Researcher: Which surface does the binder cover? The target is a DUF4426 domain-containing protein from Priestia, possibly just one domain of it, and the design is an 86-residue minibinder.

Target sequence: MKKWLIFSRTSLLLVGIVGSSVYIRGGESLQTGTIITFPENKKFVAIELSNQSSFTSVHLIDVQVNNQAYPSGLELKQVEANKIITLSDQIDQPMTLQEIQKKNIERSNKKYMLKITHSKPIDRVSLTYKYVGKTQTQAIIFD

Starting binder: NPPKRITIPPTKDDVSMVLDPGINKEDVMVALDVLVEHVIENAPEYTKKAFEKTIKLIDELGEKFGIPKDVVEKLKKELREKLAQQ

Folding the sequences together gives this model.
Amino acid sequence: MKKWLIFSRTSLLLVGIVGSSVYIRGGESLQTGTIITFPENKKFVAIELSNQSSFTSVHLIDVQVNNQAYPSGLELKQVEANKIITLSDQIDQPMTLQEIQKKNIERSNKKYMLKITHSKPIDRVSLTYKYVGKTQTQAIIFD
Amino acid sequence: NPPKRITIPPTKDDVSMVLDPGINKEDVMVALDVLVEHVIENAPEYTKKAFEKTIKLIDELGEKFGIPKDVVEKLKKELREKLAQQ
Repeated sequence: MKKWLIFSRTSLLLVGIVGSSVYIRGGESLQTGTIITFPENKKFVAIELSNQSSFTSVHLIDVQVNNQAYPSGLELKQVEANKIITLSDQIDQPMTLQEIQKKNIERSNKKYMLKITHSKPIDRVSLTYKYVGKTQTQAIIFD
Repeated sequence: NPPKRITIPPTKDDVSMVLDPGINKEDVMVALDVLVEHVIENAPEYTKKAFEKTIKLIDELGEKFGIPKDVVEKLKKELREKLAQQ
């Protein structure tokens, strides 16, 4: 009986260590990739996003530009092998942050493109997102 | 380590696209969609020649990167419809 109790506690400890390591290693779950810019229109940028995590979807919480300002326009697109899908139902209007917050960036071979428009030149974009209950922020700086 | 870029240079009567090495089909598809939306949203600033150059660019990059014909034709149709509204 004492041998079994020691074995059972050792097994639970190992599961705990592995589980914690997987959770910690899920760090940077949202990867930013290709950037599309117009040199004469610095009020616009498009940023490729992908979910490179080990588990599930990434939930976009917040998009800020420059010094904690909100952009004037947002759009999220999904690219599949044979088509481009706009994830906004309002073709002639930008998405609200609330609409973007309802979209998940799925773990897949799919790529997403976040289009950002602002009333002033964009020199910084800050993305806040949630993965497995963990909130993370990335910044992309433009010169 | 820097991110790959697609740069759409200053416009006049011409429209072009500068692609970093290693850009793939999906990146080009999104960049063309972004370009088309930009031209449409700013249509008064573009000449008919710029619209025609954009259509040509869609065809050239579509063939080079193997972009599906229905995506290519959709983007070209959007440009032609906007030009016809002028």

Modeller: It covers a surface made mostly of strands. The binder's first strand pairs with the target backbone at I35 and T37. Its first helix lies across target I36, F38, F44 and M113, a hydrophobic patch bordered by charged residues such as K77, K111 and K115. Every structure and binding effect described here is computed, not measured.

Researcher: What does E78K do in the binder's third helix?

Modeller: Predicted binding is essentially unchanged. Neither glutamate nor lysine makes a lasting contact with the target, which probably explains why reversing the charge matters so little. The starting design remains the parent, meaning the best design so far, on which each mutant is built.

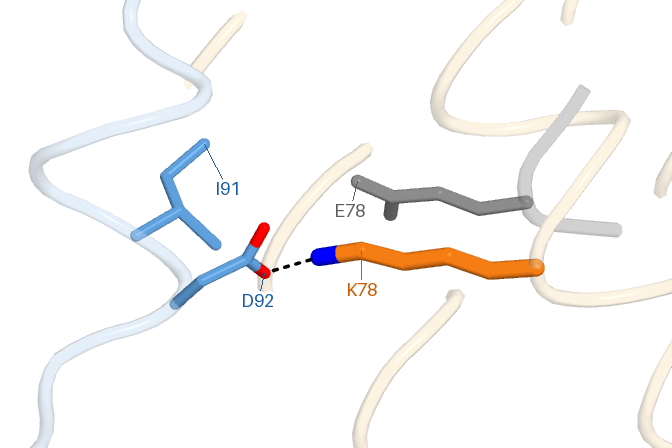
Binder substitution E78K with target I91 and D92, showing the old side chain in gray, the new one in orange and target residues in blue. Here and below, any dashes link polar atoms that lie close in one sampled model; the text counts only contacts that most of the models share.

Researcher: And D27F, in the first helix?

Modeller: Predicted binding stays about level, so the parent stands. The aspartate hydrogen-bonds to target T34 and forms a salt bridge with K111, but sits near the negative E48. Phenylalanine rests against all three, and may make up for the lost polar bonds by adding packing and removing repulsion.

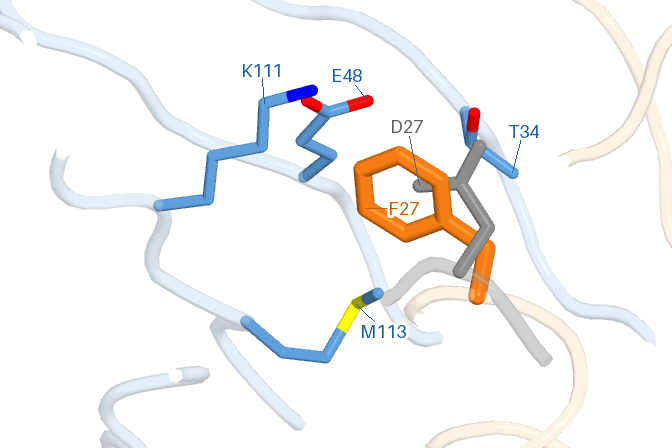
D27F with target T34, E48, K111 and M113.

Researcher: What about D70E, in the third helix?

Modeller: There is no appreciable change in predicted binding, and it is not kept. Both side chains carry the same charge and only graze target N82.

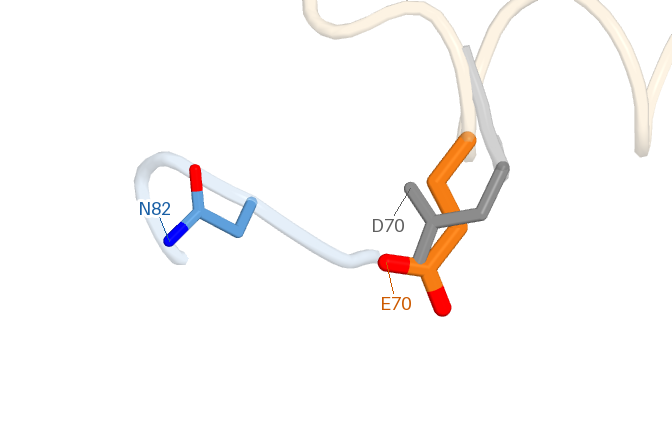
D70E with target N82.

Researcher: How does V30A, in the first helix, fare?

Modeller: This mutant is expected to be a stronger binder and becomes the parent. Valine touches target I36, V79 and M113, whereas alanine reaches only M113, and binder E37 loses its salt bridge to target K77. Those losses do not explain the gain. Possibly a smaller side chain lets the helix settle more comfortably.

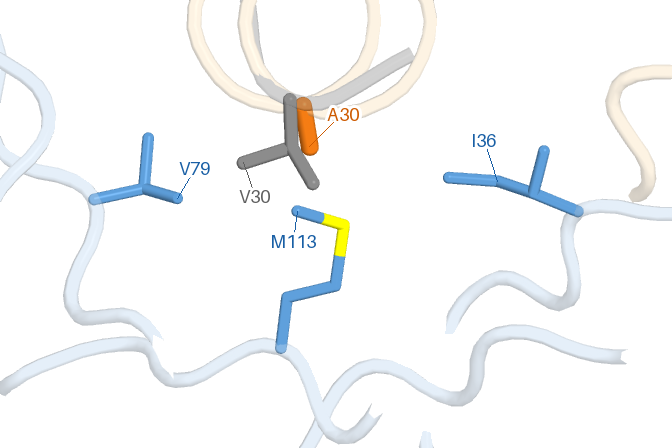
V30A with target I36, V79 and M113.

Researcher: What happens with V34Q, one helical turn along?

Modeller: Predicted binding is greatly reduced, so valine stays. It sits among target I36, F38, F44, M113 and K115. The glutamine mutant cannot be placed reliably on the target, so its contacts are unknown, but burying a polar amide in such greasy surroundings is probably costly.

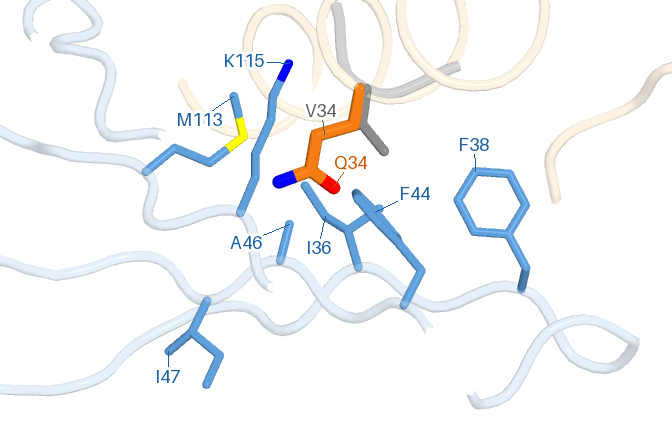
V34Q laid onto the parent's pose, with target I36, F38, F44, M113 and K115.

Researcher: And V34M at the same position?

Modeller: It is expected to be a weaker binder than the parent, and is dropped. Methionine keeps target F44, M113 and K115 and adds A46, but loses I36 and F38, while nearby salt bridges rearrange. Hydrophobicity alone seems insufficient here: valine's compact, branched shape probably matters too.

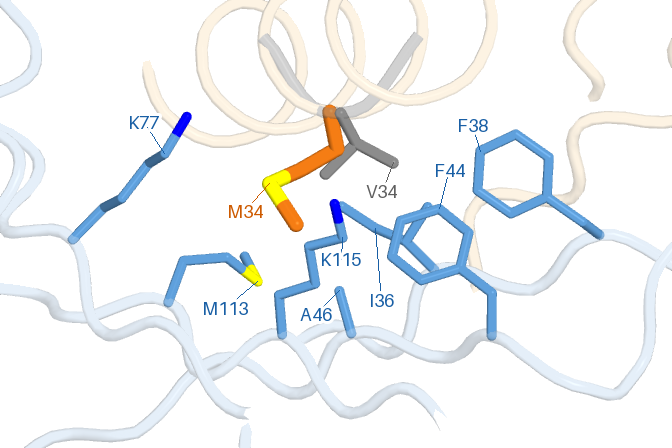
V34M with target I36, F38, F44, A46, M113 and K115.

Researcher: What does D33I do, just beside it?

Modeller: It reduces predicted binding and is set aside. The aspartate lies against target K77 and I84 and forms salt bridges with K77 and K115. Isoleucine touches I84 and M113 but cannot pair with a charge. Binder E37 regains its bridge to target K77, apparently without making up the difference.

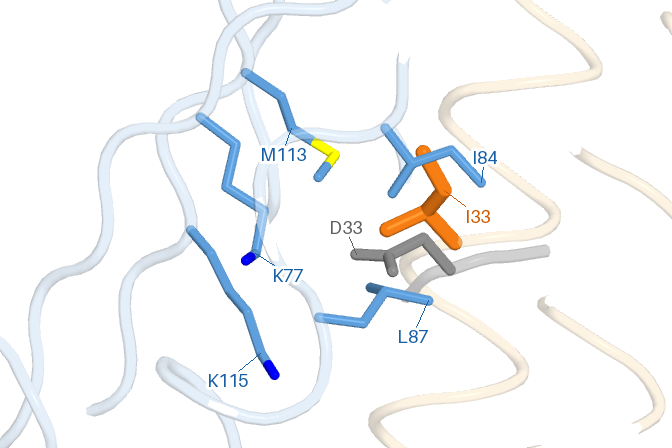
D33I with target K77, I84, M113 and K115.

Researcher: How about A31L, also in the first helix?

Modeller: This is expected to be a much weaker binder, so alanine stays. Its methyl group rests on target I36, while the leucine mutant has no trustworthy predicted placement. A likely reason is that the space is too tight for a larger side chain.

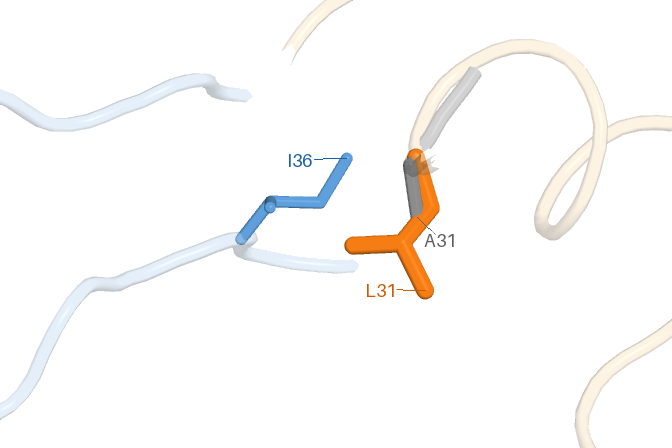
A31L laid onto the parent's pose, with target I36.

Researcher: What comes of D33Y?

Modeller: Predicted binding is reduced, and the parent keeps D33. Tyrosine lies against target I84 and I85, giving up the bridges to K77 and K115. As with isoleucine, binder E26 also loses touch with target V79. Both mutants suggest that a negative charge serves this spot better than added bulk.

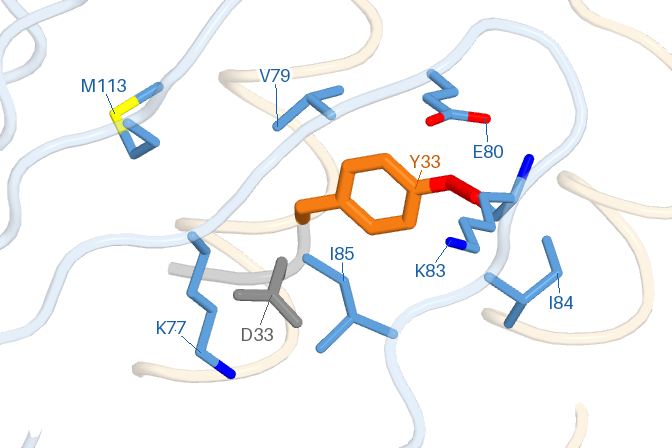
D33Y with target K77, I84 and I85.

Researcher: And E26M, near the start of that helix?

Modeller: Predicted binding is improved, making V30A+E26M the parent. Glutamate touches target V79 and A81, and methionine keeps both while adding E80 and K111. A flexible, uncharged chain plausibly fits this edge better, since it can lie beside target E80 without repulsion.

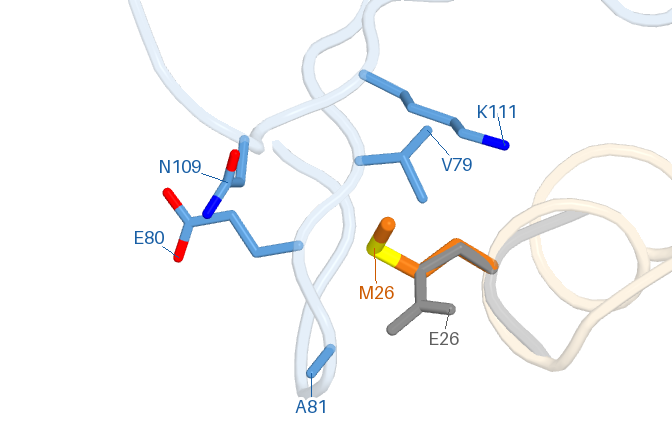
E26M with target V79, E80, A81 and K111.

Researcher: What is the effect of H38V, farther along the helix?

Modeller: Predicted binding is sharply reduced, so histidine stays. It touches target F38, and valine touches both F38 and F44, so the local contacts do not explain the drop. Elsewhere, binder K25 loses its hydrogen bond to the backbone of target A81, and binder D33 its bridge to target K115, though other salt bridges form.

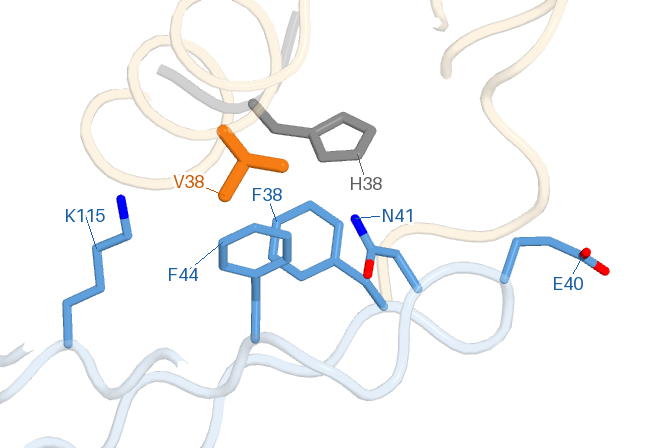
H38V with target F38, F44 and K115.

Researcher: What about K4I, in the loop before the binder's first strand?

Modeller: The mutant is expected to be a far weaker binder and is not kept. Isoleucine preserves lysine's backbone hydrogen bond to target I35 and adds packing against T34 and I36. However, binder I6 loses its backbone bond to target I35 and its contact with T34, while gaining F38, and binder T7 leaves target P39. The new packing may pull the strand pairing out of line.

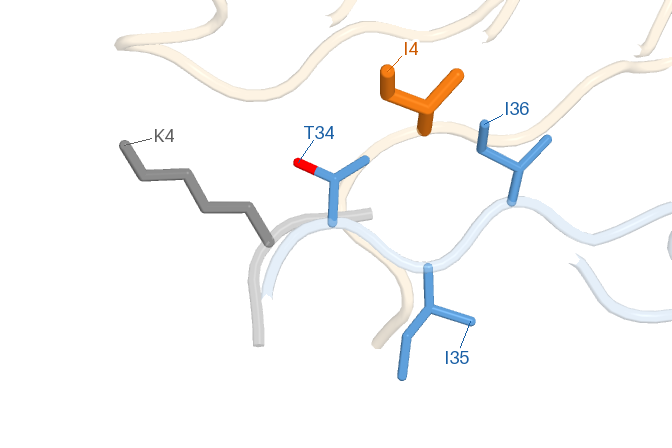
K4I with target T34, I35 and I36, the parent laid onto the mutant's pose.

Researcher: How does E37D do in the first helix?

Modeller: Predicted binding is about the same, and the parent holds. Glutamate bridges to target K115 near the negative E75. The shorter aspartate bridges to both K77 and K115 and avoids E75, but that tidier pairing brings no evident benefit.

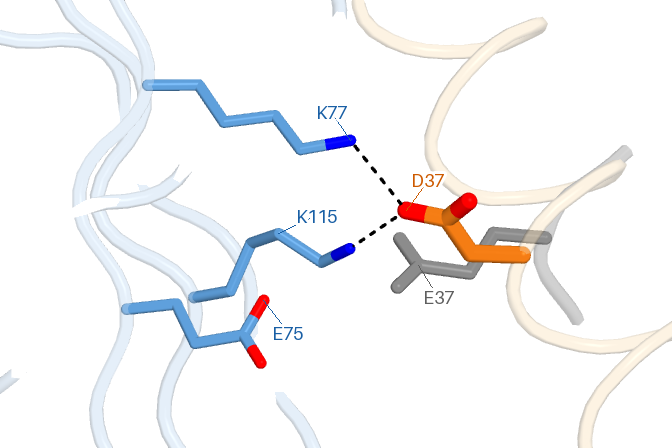
E37D with target E75, K77 and K115.

Researcher: And H38S?

Modeller: A large reduction in predicted binding rules it out. Serine touches target F38 just as histidine does, so the contacts offer no clear explanation.

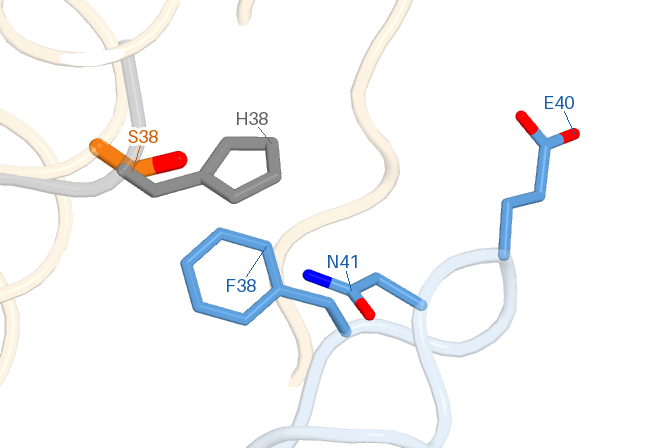
H38S with target F38, E40 and N41.

Researcher: What does P9S do in the first strand?

Modeller: It is expected to give a stronger binder, and joins V30A+E26M in the parent. Proline and serine both only brush target P39. Binder D27 gains a hydrogen bond to target T34, while binder K25 loses one to target A81, so the cause is unclear. Removing proline's ring may let the strand relax.

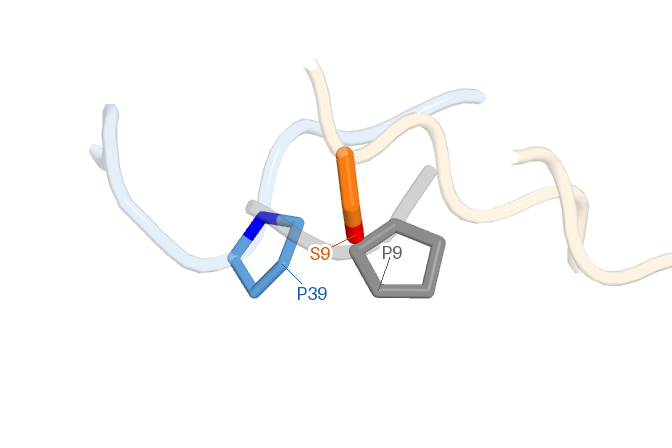
P9S with target P39.

Researcher: How does E37D fare on this parent?

Modeller: It again leaves predicted binding practically unchanged, and glutamate stays. Aspartate keeps the bridge to target K115 and adds K77, this time remaining near E75. Either acid seems adequate.

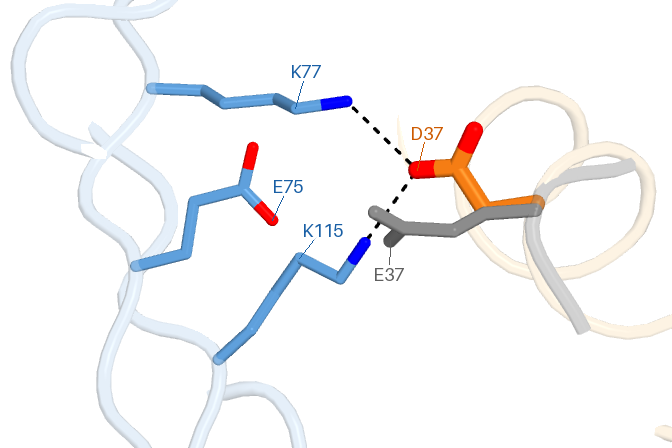
E37D with target E75, K77 and K115.

Researcher: What about D27Q?

Modeller: Predicted binding hardly moves, so the parent stays. Glutamine keeps the hydrogen bond and packing with target T34, and replaces the like-charge encounter with E48 by a hydrogen bond. Binder A31 loses contact with target I36, which may offset that gain.

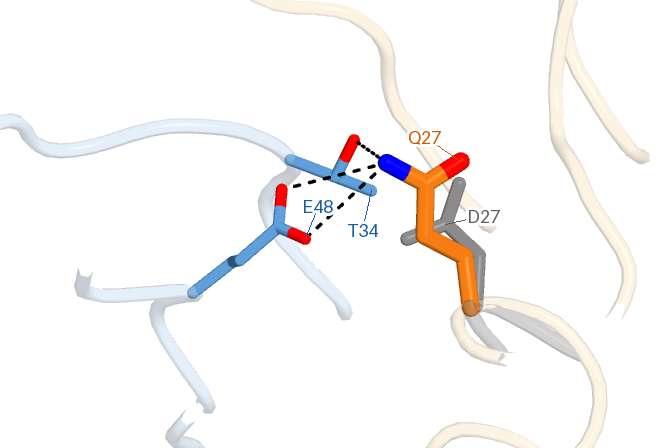
D27Q with target T34 and E48.

Researcher: And H38V, now that the parent carries P9S?

Modeller: This time predicted binding is roughly unchanged, and the substitution is not adopted. Valine again adds target F44 to the F38 contact. Binder S9 now hydrogen-bonds to target E40, and binder K25 regains its bond to target A81, although binder D27 and D33 lose contacts. The two parents differ only by P9S, so serine appears to cushion this substitution, perhaps through its new bond.

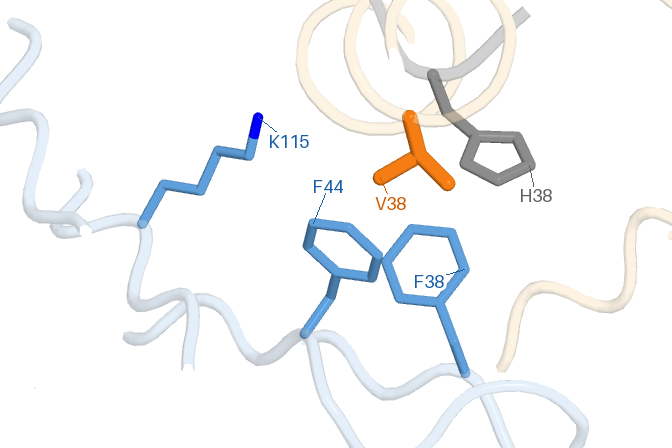
H38V with target F38, F44 and K115.

Researcher: What happens with P3L, in the binder's opening loop?

Modeller: The mutant is expected to bind about as well as the parent, which is retained. Leucine rests on target I35 as proline does. Binder R5 and I23 gain contacts with target I35 and T34 respectively, while binder D27 loses its hydrogen bond to target T34.

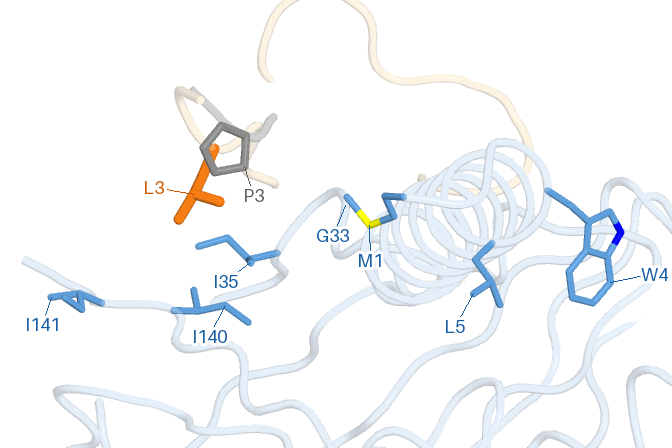
P3L with target residues including G33 and I35.

Researcher: Which design comes out best overall?

Modeller: P9S+E26M+V30A, which is expected to be a much stronger binder than the starting design and has a confidently predicted interface.

Final binder: NPPKRITISPTKDDVSMVLDPGINKMDVMAALDVLVEHVIENAPEYTKKAFEKTIKLIDELGEKFGIPKDVVEKLKKELREKLAQQ

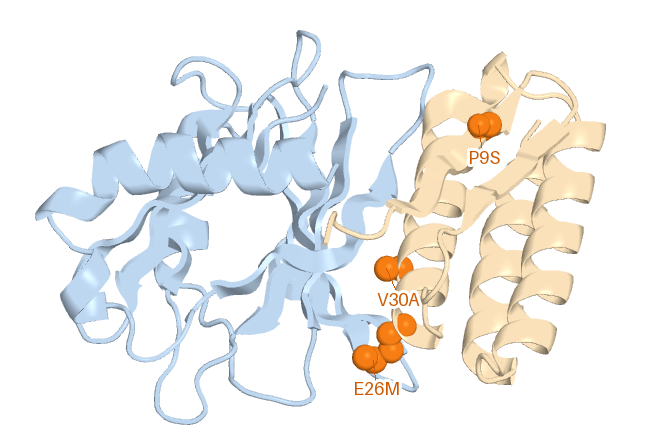
The final complex, with the target in pale blue, the binder in pale orange and the side chains that differ from the start as orange spheres.

Researcher: So what does this target want from a binder?

Modeller: The predictions favor a strand and a helix working together. Binder K4, I6 and I8 make backbone hydrogen bonds with target I35 and T37, and serine is preferred to proline at binder position 9. On the helix, they favor a compact valine at 34 in the hydrophobic patch, small alanines at 30 and 31, and methionine at 26 against target V79 to A81. An aspartate at binder position 33 and either acid at 37 suit the target's K77 and K115.

Binder positions 3, 27, 70 and 78 tolerate the substitutions tried. Histidine is the safest choice at binder position 38, where valine matches it only alongside S9. The predictions argue against bulk at 31, a longer or polar chain at 34, trading the charge at 33 for packing, and adding side-chain contacts at the expense of the strand pairing.